# Antibody Fv mutations against an Armatimonadota DUF2007 domain-containing protein

Target sequence: MDMRWYILGERERQRIGQFVAVAAAYDDMTATLVRDHLLQNGIDAAFPPVFTLYWSKPTRIWVHADDEAEALRLLEELRARWVSN

Starting Fv: VH: DVQLQESGPSLVKPSQTLSLTCSVTGDSIKYESWSWIRKFPGNRLEYMGFVVGKRLLFYNPSLKSRISITRDTSKNQYYLDLNSVTTEDTATYYCANGGLEYWGQGTLVTVSA VL: DIVLTQSPATLSVTPGNSVSLSCRASQSVDDELHWYQQKSHESPRLLIKYVSQRASGIPSRFSGSGSGTDFTLSINSVETEDFGMYFCQQSDLFLATFGGGTKLEIK

Structure prediction before any mutation:
Amino acid sequence: MDMRWYILGERERQRIGQFVAVAAAYDDMTATLVRDHLLQNGIDAAFPPVFTLYWSKPTRIWVHADDEAEALRLLEELRARWVSN
Amino acid sequence: DVQLQESGPSLVKPSQTLSLTCSVTGDSIKYESWSWIRKFPGNRLEYMGFVVGKRLLFYNPSLKSRISITRDTSKNQYYLDLNSVTTEDTATYYCANGGLEYWGQGTLVTVSA
Amino acid sequence: DIVLTQSPATLSVTPGNSVSLSCRASQSVDDELHWYQQKSHESPRLLIKYVSQRASGIPSRFSGSGSGTDFTLSINSVETEDFGMYFCQQSDLFLATFGGGTKLEIK
């Protein structure tokens, strides 16, 4: 399975109000899978209200700033399972 | 196929809180973002904000101290509260999904003494 | 905030003729420029997303173009059902903003 998302490095984690960007995805299906992984593990997550279905401009997945550390941990787990499969 | 419908009062007095409900059918509100937009007399549209999950909220900075958007997933509804209204808040209020692709019918709210 | 300026404010056209509606952004919006139609007593309807991608069910006579700050909605061979308001819309970091609209009316 091609991996169409990535975890944002510390300098890439943009912050707006109570939101912090933790990941980016290159298509809606992948963004939804990443968001749903966070949601299934109790972390509220969203991507912006604009359409994100394009290949050259990945959409960011945002969480509450208080959830940043746990979100990153869960994303690292997801990445490890995604790559090994 | 997502359908949205606004409900609430059509007349609100100045200084009161404007409260509207958006009822959503055809999809669960649990995982998506859900928006409020209003259209003033003279055809100016203003994005008001969105809600996702329990804690992810965005409010237009022009409304930040007055606006609250909440949801109830058991009823598949989300809500707008706009505090301390004035006649300048008279508008047609729309609910819409996060991508602004599916819109409700709109409800005219008049703020008048 | 990004300001979207639409021109002309009103455009009169005879059905069957073609028109172009302009939207100018106060700064670059990349490809995040969308177009809506709103007829009298109806809610806004998404026509074009991401500059040029027609939304589902939108007739091919509608097309969008542009880049950076200058964008155009074109309607080839206007139909009587096309009369109404047209808005451009962009989103930057969660905040959507709309242009002031162009009214398309029968000549």

The site on this Armatimonadota bacterium protein combined hydrophobic residues (Ile16, Phe19, Leu39, Trp62), a loop from Asp44 to Lys57, and the charges of Arg35 and Asp67. At the start, heavy CDR-H2 lay across Phe19 and Asp44 to Ala46, CDR-H1 met the Arg35 helix, and the light chain covered Ile16, Trp62 and the loop around Phe51.

All structures and binding effects reported here were predicted, not measured. Numbering is sequential along each chain. Binder residues are marked heavy or light, and the others are the target's. Each mutant was built on, and compared with, the best design so far, called the template.

## Heavy p.Val52Gly

The heavy p.Val52Gly mutant was predicted to bind less tightly than the template. Heavy Val52 had rested against Ala46, and the mutant could not be placed reliably on the target. Glycine probably gave up that packing and loosened CDR-H2.

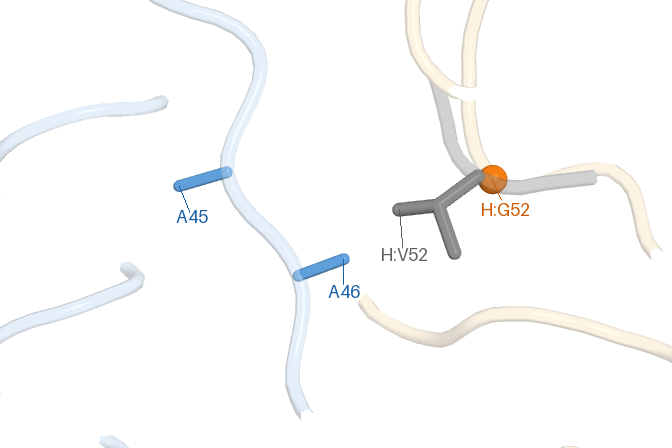
Heavy p.Val52Gly beside Ala45 and Ala46, with the old side chain gray, the new one orange and target residues blue. Throughout, dashed lines are the polar contacts of just the one model drawn; the discussion ignores those that don't recur across predictions.

## Light p.Phe94His

Against the template, light p.Phe94His was predicted to be weaker. Light Phe94 in CDR-L3 had nestled among Phe19, Pro48 and Trp62. The mutant's pose was uncertain, but a smaller, polar ring plausibly suited this hydrophobic patch poorly.

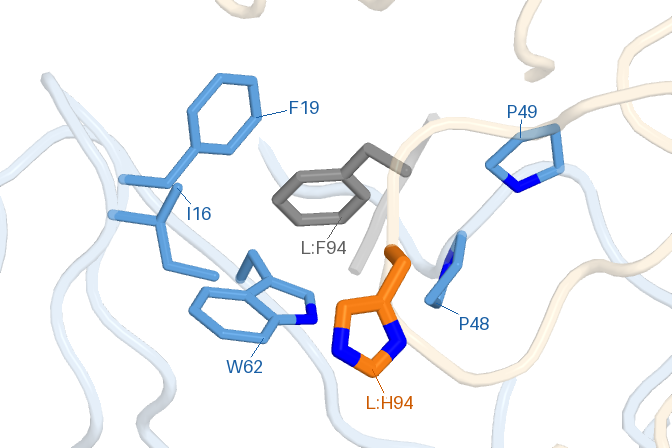
Light p.Phe94His, overlaid on the earlier pose, with Phe19, Pro48 and Trp62.

## Light p.Leu93Asn

With light p.Leu93Asn, the predicted outcome was tighter binding, and this mutant became the template. Asparagine lay against Ile16 as leucine had, while light Tyr50 lost its hydrogen bond to the Phe51 backbone. These contacts did not explain the gain, though an amide may suit a position near polar Gln14.

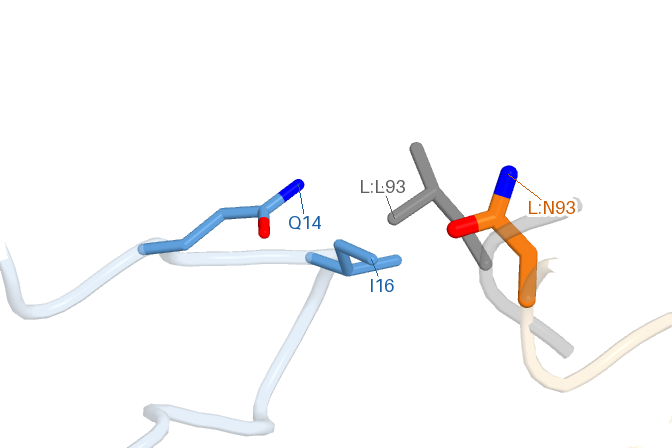
Light p.Leu93Asn beside Gln14 and Ile16.

## Heavy p.Glu32Arg + p.Leu56Asp

The heavy p.Glu32Arg + p.Leu56Asp mutant was predicted to bind far less tightly. Heavy Glu32 had formed a salt bridge with Arg35, and heavy Leu56 had touched Phe19, Asp44 to Ala46 and His64. No dependable pose emerged. Either mutation could have brought like charges together: arginine near Arg35, or aspartate near Asp44 in a largely nonpolar spot.

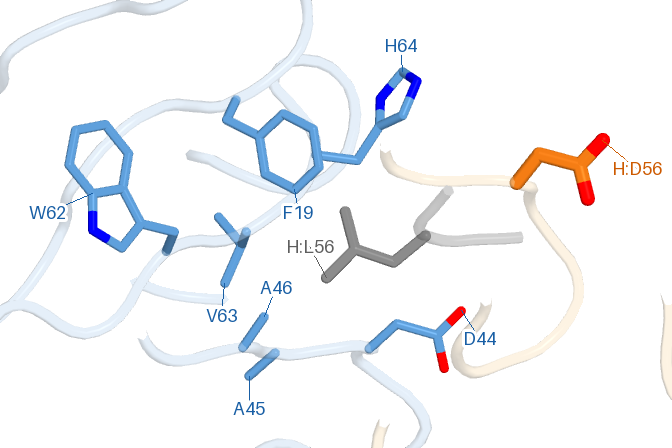
Heavy p.Leu56Asp, overlaid on the earlier pose, with Phe19, Asp44, Ala46 and His64.

## Light p.Phe94Leu

Light p.Phe94Leu came out weaker than the template in the prediction, with its placement unresolved. Leucine retained hydrophobicity but lacked the broad, flat ring that had met Phe19, Pro48 and Trp62. Together with histidine, it suggested that shape mattered here as well as low polarity.

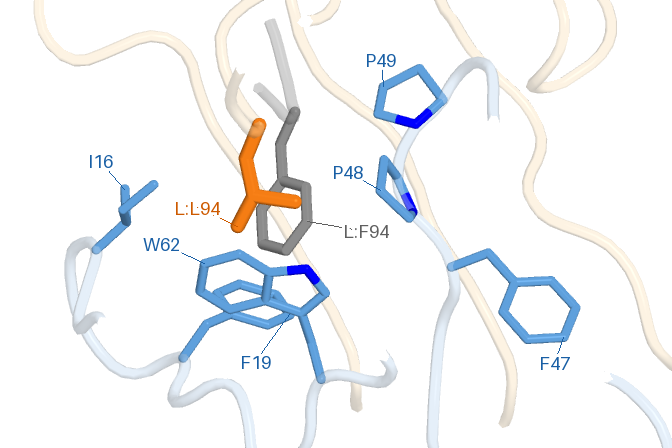
Light p.Phe94Leu among Ile16, Phe19, Pro48 and Trp62.

## Heavy p.Glu101Gly + light p.Ala96Leu

For heavy p.Glu101Gly + light p.Ala96Leu, the modelled result was looser binding. Neither original residue held a consistent target contact in the template, and the mutant's position was uncertain, so contacts offered no explanation. Altered CDR3 shape or packing between the chains was a possibility.

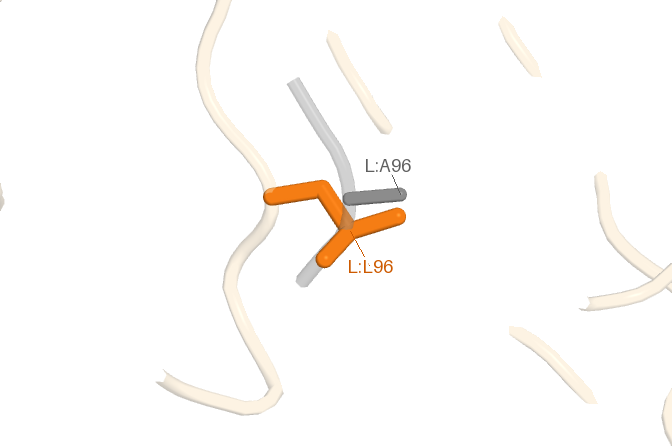
Light p.Ala96Leu, with no target residue near enough to be drawn.

## Heavy p.Arg55His

The heavy p.Arg55His mutant was expected to bind less tightly than the template. Heavy Arg55 had made a salt bridge with Asp67 and a backbone hydrogen bond to Asp44. The mutant gave no trustworthy pose; short, mostly neutral histidine probably could not replace the ion pair.

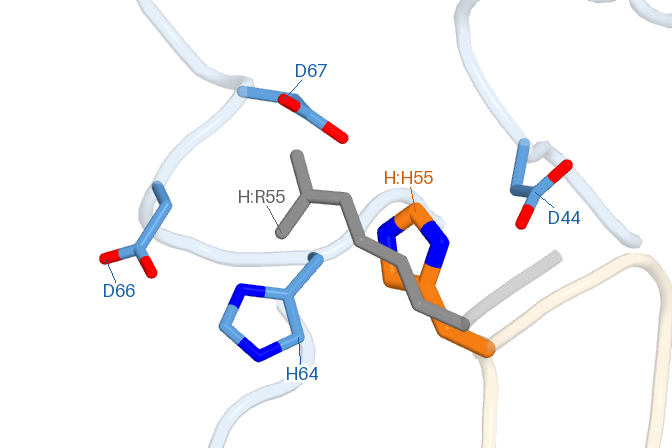
Heavy p.Arg55His near Asp44, His64, Asp66 and Asp67.

## Heavy p.Leu57Phe + p.Gly99Thr

Against the template, heavy p.Leu57Phe + p.Gly99Thr was predicted to be stronger, and both mutations were carried forward. Heavy Leu57 had only grazed Phe19, whereas phenylalanine made a backbone hydrogen bond to Gln18. In CDR-H3, heavy Gly99 had brushed Val50 and Phe51; threonine leaned on Phe51 and bonded backbone to backbone with Pro49.

Light Glu32 gained a salt bridge with Lys57, and light Tyr50 regained its bond to Phe51, although some heavy-chain packing on Ala46, Phe19 and Val50 lapsed. A better-seated target loop may have helped, but neither mutation was tested alone.

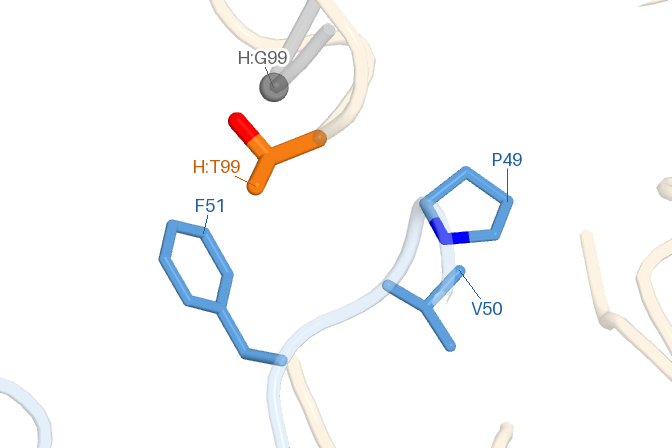
Heavy p.Gly99Thr beside Pro49, Val50 and Phe51.

## Heavy p.Gly53Arg + p.Arg55Pro

Heavy p.Gly53Arg + p.Arg55Pro gave much looser predicted binding. Heavy Gly53 had skimmed Asp44, while heavy Arg55 had engaged Asp44, His64 and Asp67. The mutant could not be positioned with confidence. Proline removed a positive charge and constrained the backbone, a plausible cost that could not be separated from the effect of the new arginine.

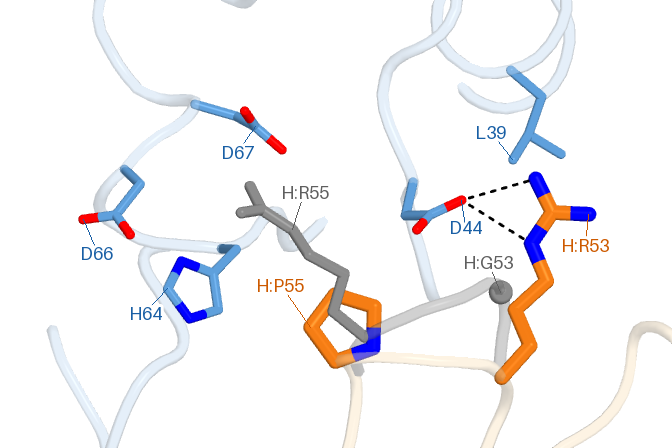
Heavy p.Gly53Arg + p.Arg55Pro with Leu39, Asp44, His64 and Asp67.

## Light p.Tyr50Lys

The light p.Tyr50Lys mutant was predicted to bind less tightly. In CDR-L2, light Tyr50 had covered Phe51 to Leu53 and hydrogen-bonded to the Phe51 and Thr52 backbone. Lysine found no lasting contact. The light Glu32 salt bridge with Lys57 also disappeared, as did heavy Arg55 packing on His64. A flexible cation seemed ill-suited to a hydrophobic stretch near Lys57.

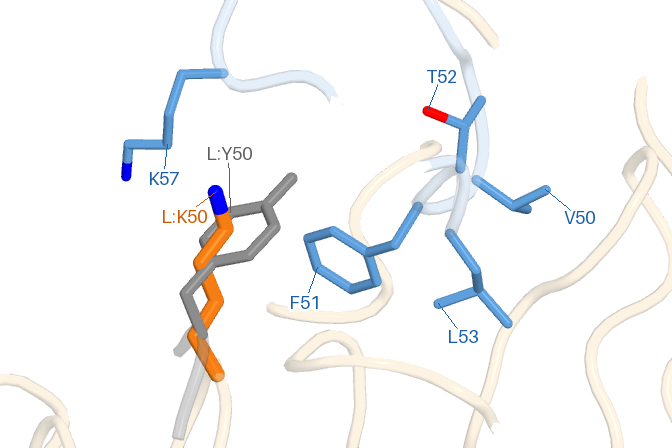
Light p.Tyr50Lys beside Phe51, Thr52, Leu53 and Lys57.

## Heavy p.Val52Phe

Relative to the template, heavy p.Val52Phe was computed to be weaker. The ring reached beyond Ala46 to Leu39 and Ala45, and neighbors gained packing on Val63 and Val50. However, heavy Tyr31 left Leu39, heavy Glu32 lost its salt bridge with Arg35, and heavy Lys54 lost its backbone bond to Asp44. Phenylalanine apparently crowded its neighbors; given the glycine result, valine looked well sized.

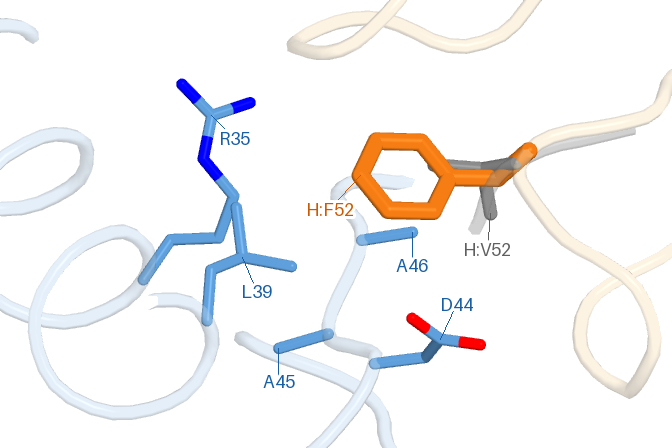
Heavy p.Val52Phe with Arg35, Leu39, Ala45 and Ala46.

## Heavy p.Gly53Phe

With heavy p.Gly53Phe, predicted binding was far tighter, making this the new template. Where glycine had scarcely met Asp44, the ring lay against Leu39, Asp44 and Ala45. Heavy Lys54 and heavy Arg55 lost their backbone bonds to Asp44, and heavy Leu56 left Ala45. Covering this surface apparently outweighed those losses. Unlike the ring at heavy 52, this one reached Leu39 without displacing the CDR-H1 contacts.

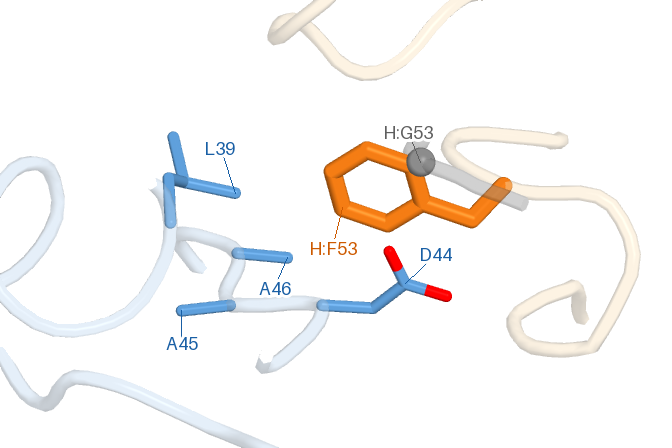
Heavy p.Gly53Phe beside Leu39, Asp44 and Ala45.

## Heavy p.Phe57Pro + p.Thr99Ser

The heavy p.Phe57Pro + p.Thr99Ser mutant was predicted to bind far less tightly. Proline, like phenylalanine in this template, only brushed Phe19. Serine kept threonine's contact with Phe51 and gained a backbone bond to Pro49, while packing on Val50 passed to light Ser91. Such modest changes did not account for the drop. Proline may have distorted CDR-H2, but it was not tested alone.

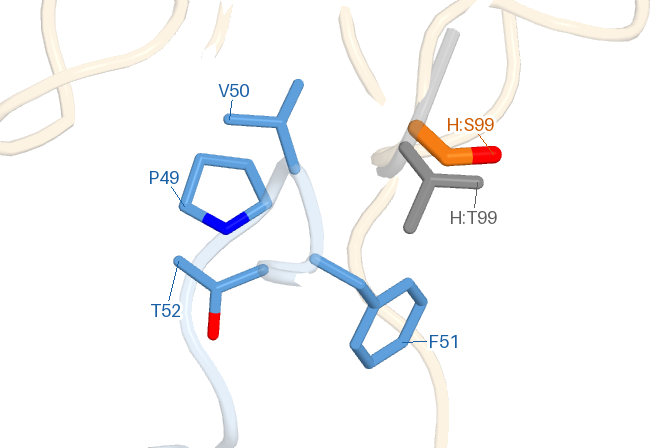
Heavy p.Thr99Ser beside Pro49, Val50 and Phe51.

## Heavy p.Thr99Asp + light p.Tyr50Leu

Against the template, heavy p.Thr99Asp + light p.Tyr50Leu was predicted to be stronger, and the pair was kept. Aspartate held Phe51 but not Val50. Light Tyr50 had touched Thr52 and Tyr54 and bonded to the Thr52 backbone; leucine instead met Phe51 and Leu53. Light His34 also closed on Phe51, and heavy Arg55 and heavy Phe57 gained backbone bonds to Gln18.

Better enclosure of Phe51 may have driven the gain, though the credit belonged to the pair. Tyrosine's hydrogen bonding was evidently dispensable in this setting.

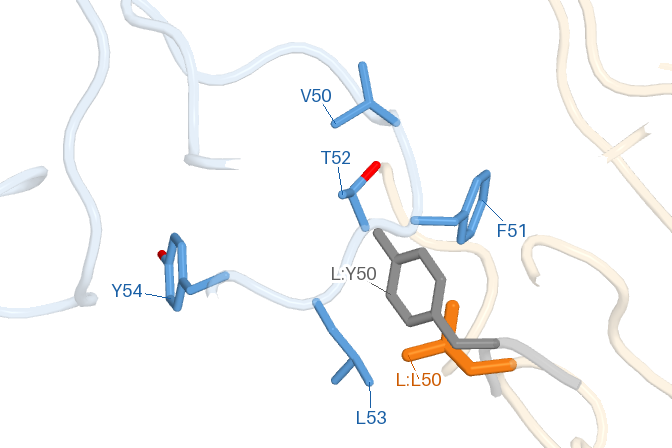
Light p.Tyr50Leu beside Phe51, Thr52, Leu53 and Tyr54.

## Heavy p.Phe53Ile + p.Leu56Met

For heavy p.Phe53Ile + p.Leu56Met, the modelled outcome was much looser binding. Isoleucine retained Asp44 but missed Leu39 and Ala45. Methionine kept Phe19, Asp44 and Val63, trading His64 for Ala46 and Trp62. Losing the ring's reach fitted the earlier gain from heavy Phe53, although methionine could also have contributed.

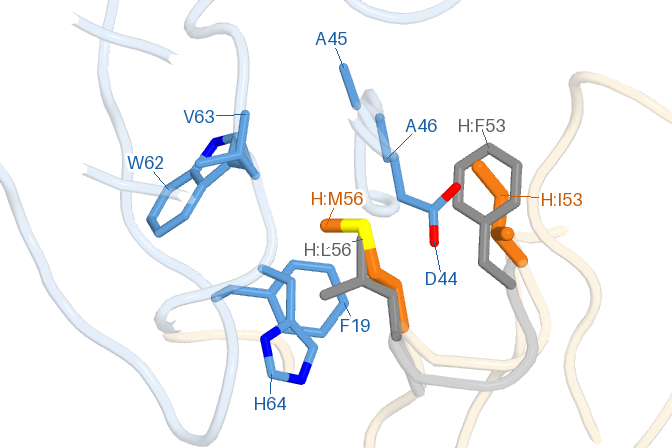
Heavy p.Phe53Ile + p.Leu56Met with Phe19, Asp44, Ala45, Ala46, Trp62 and His64.

## Heavy p.Phe58Leu + light p.Phe94Tyr

The heavy p.Phe58Leu + light p.Phe94Tyr mutant was expected to bind far less tightly. Heavy Phe58 had been in marginal contact with Phe19, and leucine met Ile16 instead. Tyrosine kept Ile16, Pro48 and Trp62 but lost Phe19. Heavy Arg55 lost its bond to Gln18, and light Asn93 lost both Ile16 and a hydrogen bond it had acquired with Gln14. The added hydroxyl may have fitted the patch poorly, but the two mutations were not separated.

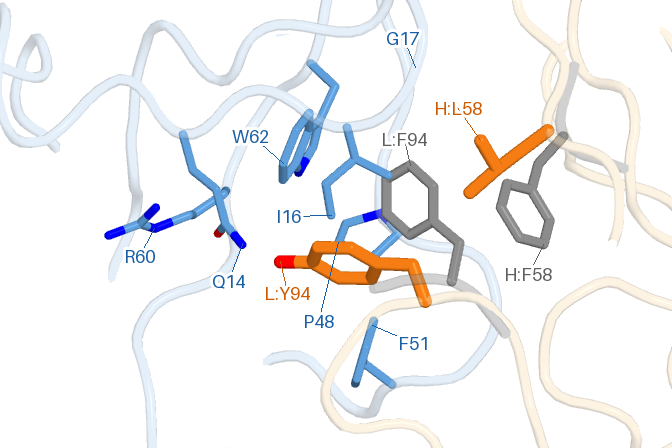
Heavy p.Phe58Leu + light p.Phe94Tyr with Gln14, Ile16, Pro48 and Trp62.

## The resulting design

The best design carried heavy p.Gly53Phe + p.Leu57Phe + p.Gly99Asp and light p.Tyr50Leu + p.Leu93Asn. It was predicted to bind far more tightly than the starting Fv, with a confidently modelled interface.

Final Fv: VH: DVQLQESGPSLVKPSQTLSLTCSVTGDSIKYESWSWIRKFPGNRLEYMGFVVFKRLFFYNPSLKSRISITRDTSKNQYYLDLNSVTTEDTATYYCANGDLEYWGQGTLVTVSA VL: DIVLTQSPATLSVTPGNSVSLSCRASQSVDDELHWYQQKSHESPRLLIKLVSQRASGIPSRFSGSGSGTDFTLSINSVETEDFGMYFCQQSDNFLATFGGGTKLEIK

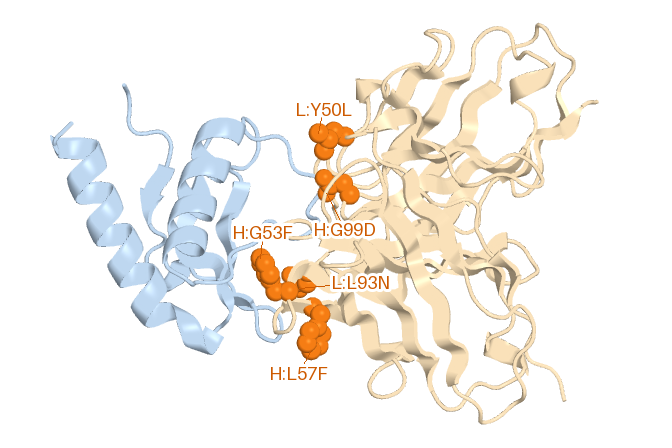
The whole final complex, with the target pale blue, the binder pale orange and side chains that differ from the start as orange spheres.

## What the predictions favored

The predictions favored hydrophobic side chains of matched shape. The clearest single-mutation evidence supported phenylalanine at heavy 53 over Leu39 and Ala45, phenylalanine at light 94 among Phe19, Pro48 and Trp62, and compact valine at heavy 52 against Ala46. Heavy Phe50 and heavy Leu56 added to the cover on Phe19. Light Leu50, light His34 and heavy Asp99 surrounded Phe51, although the substitutions there, like heavy Phe57, were supported only in pairs.

Around this packing, the favored polar residues were arginine at heavy 55 for Asp67 and asparagine at light 93 beside Gln14. Light Glu32 also paired with Lys57.

The changes to avoid, by prediction, were glycine or a bulky ring at heavy 52, histidine at heavy 55, lysine at light 50, and any of the tested replacements for light Phe94. Paired mutants also cautioned against proline in CDR-H2, like charges facing Arg35 or Asp44, and a shorter side chain than phenylalanine at heavy 53.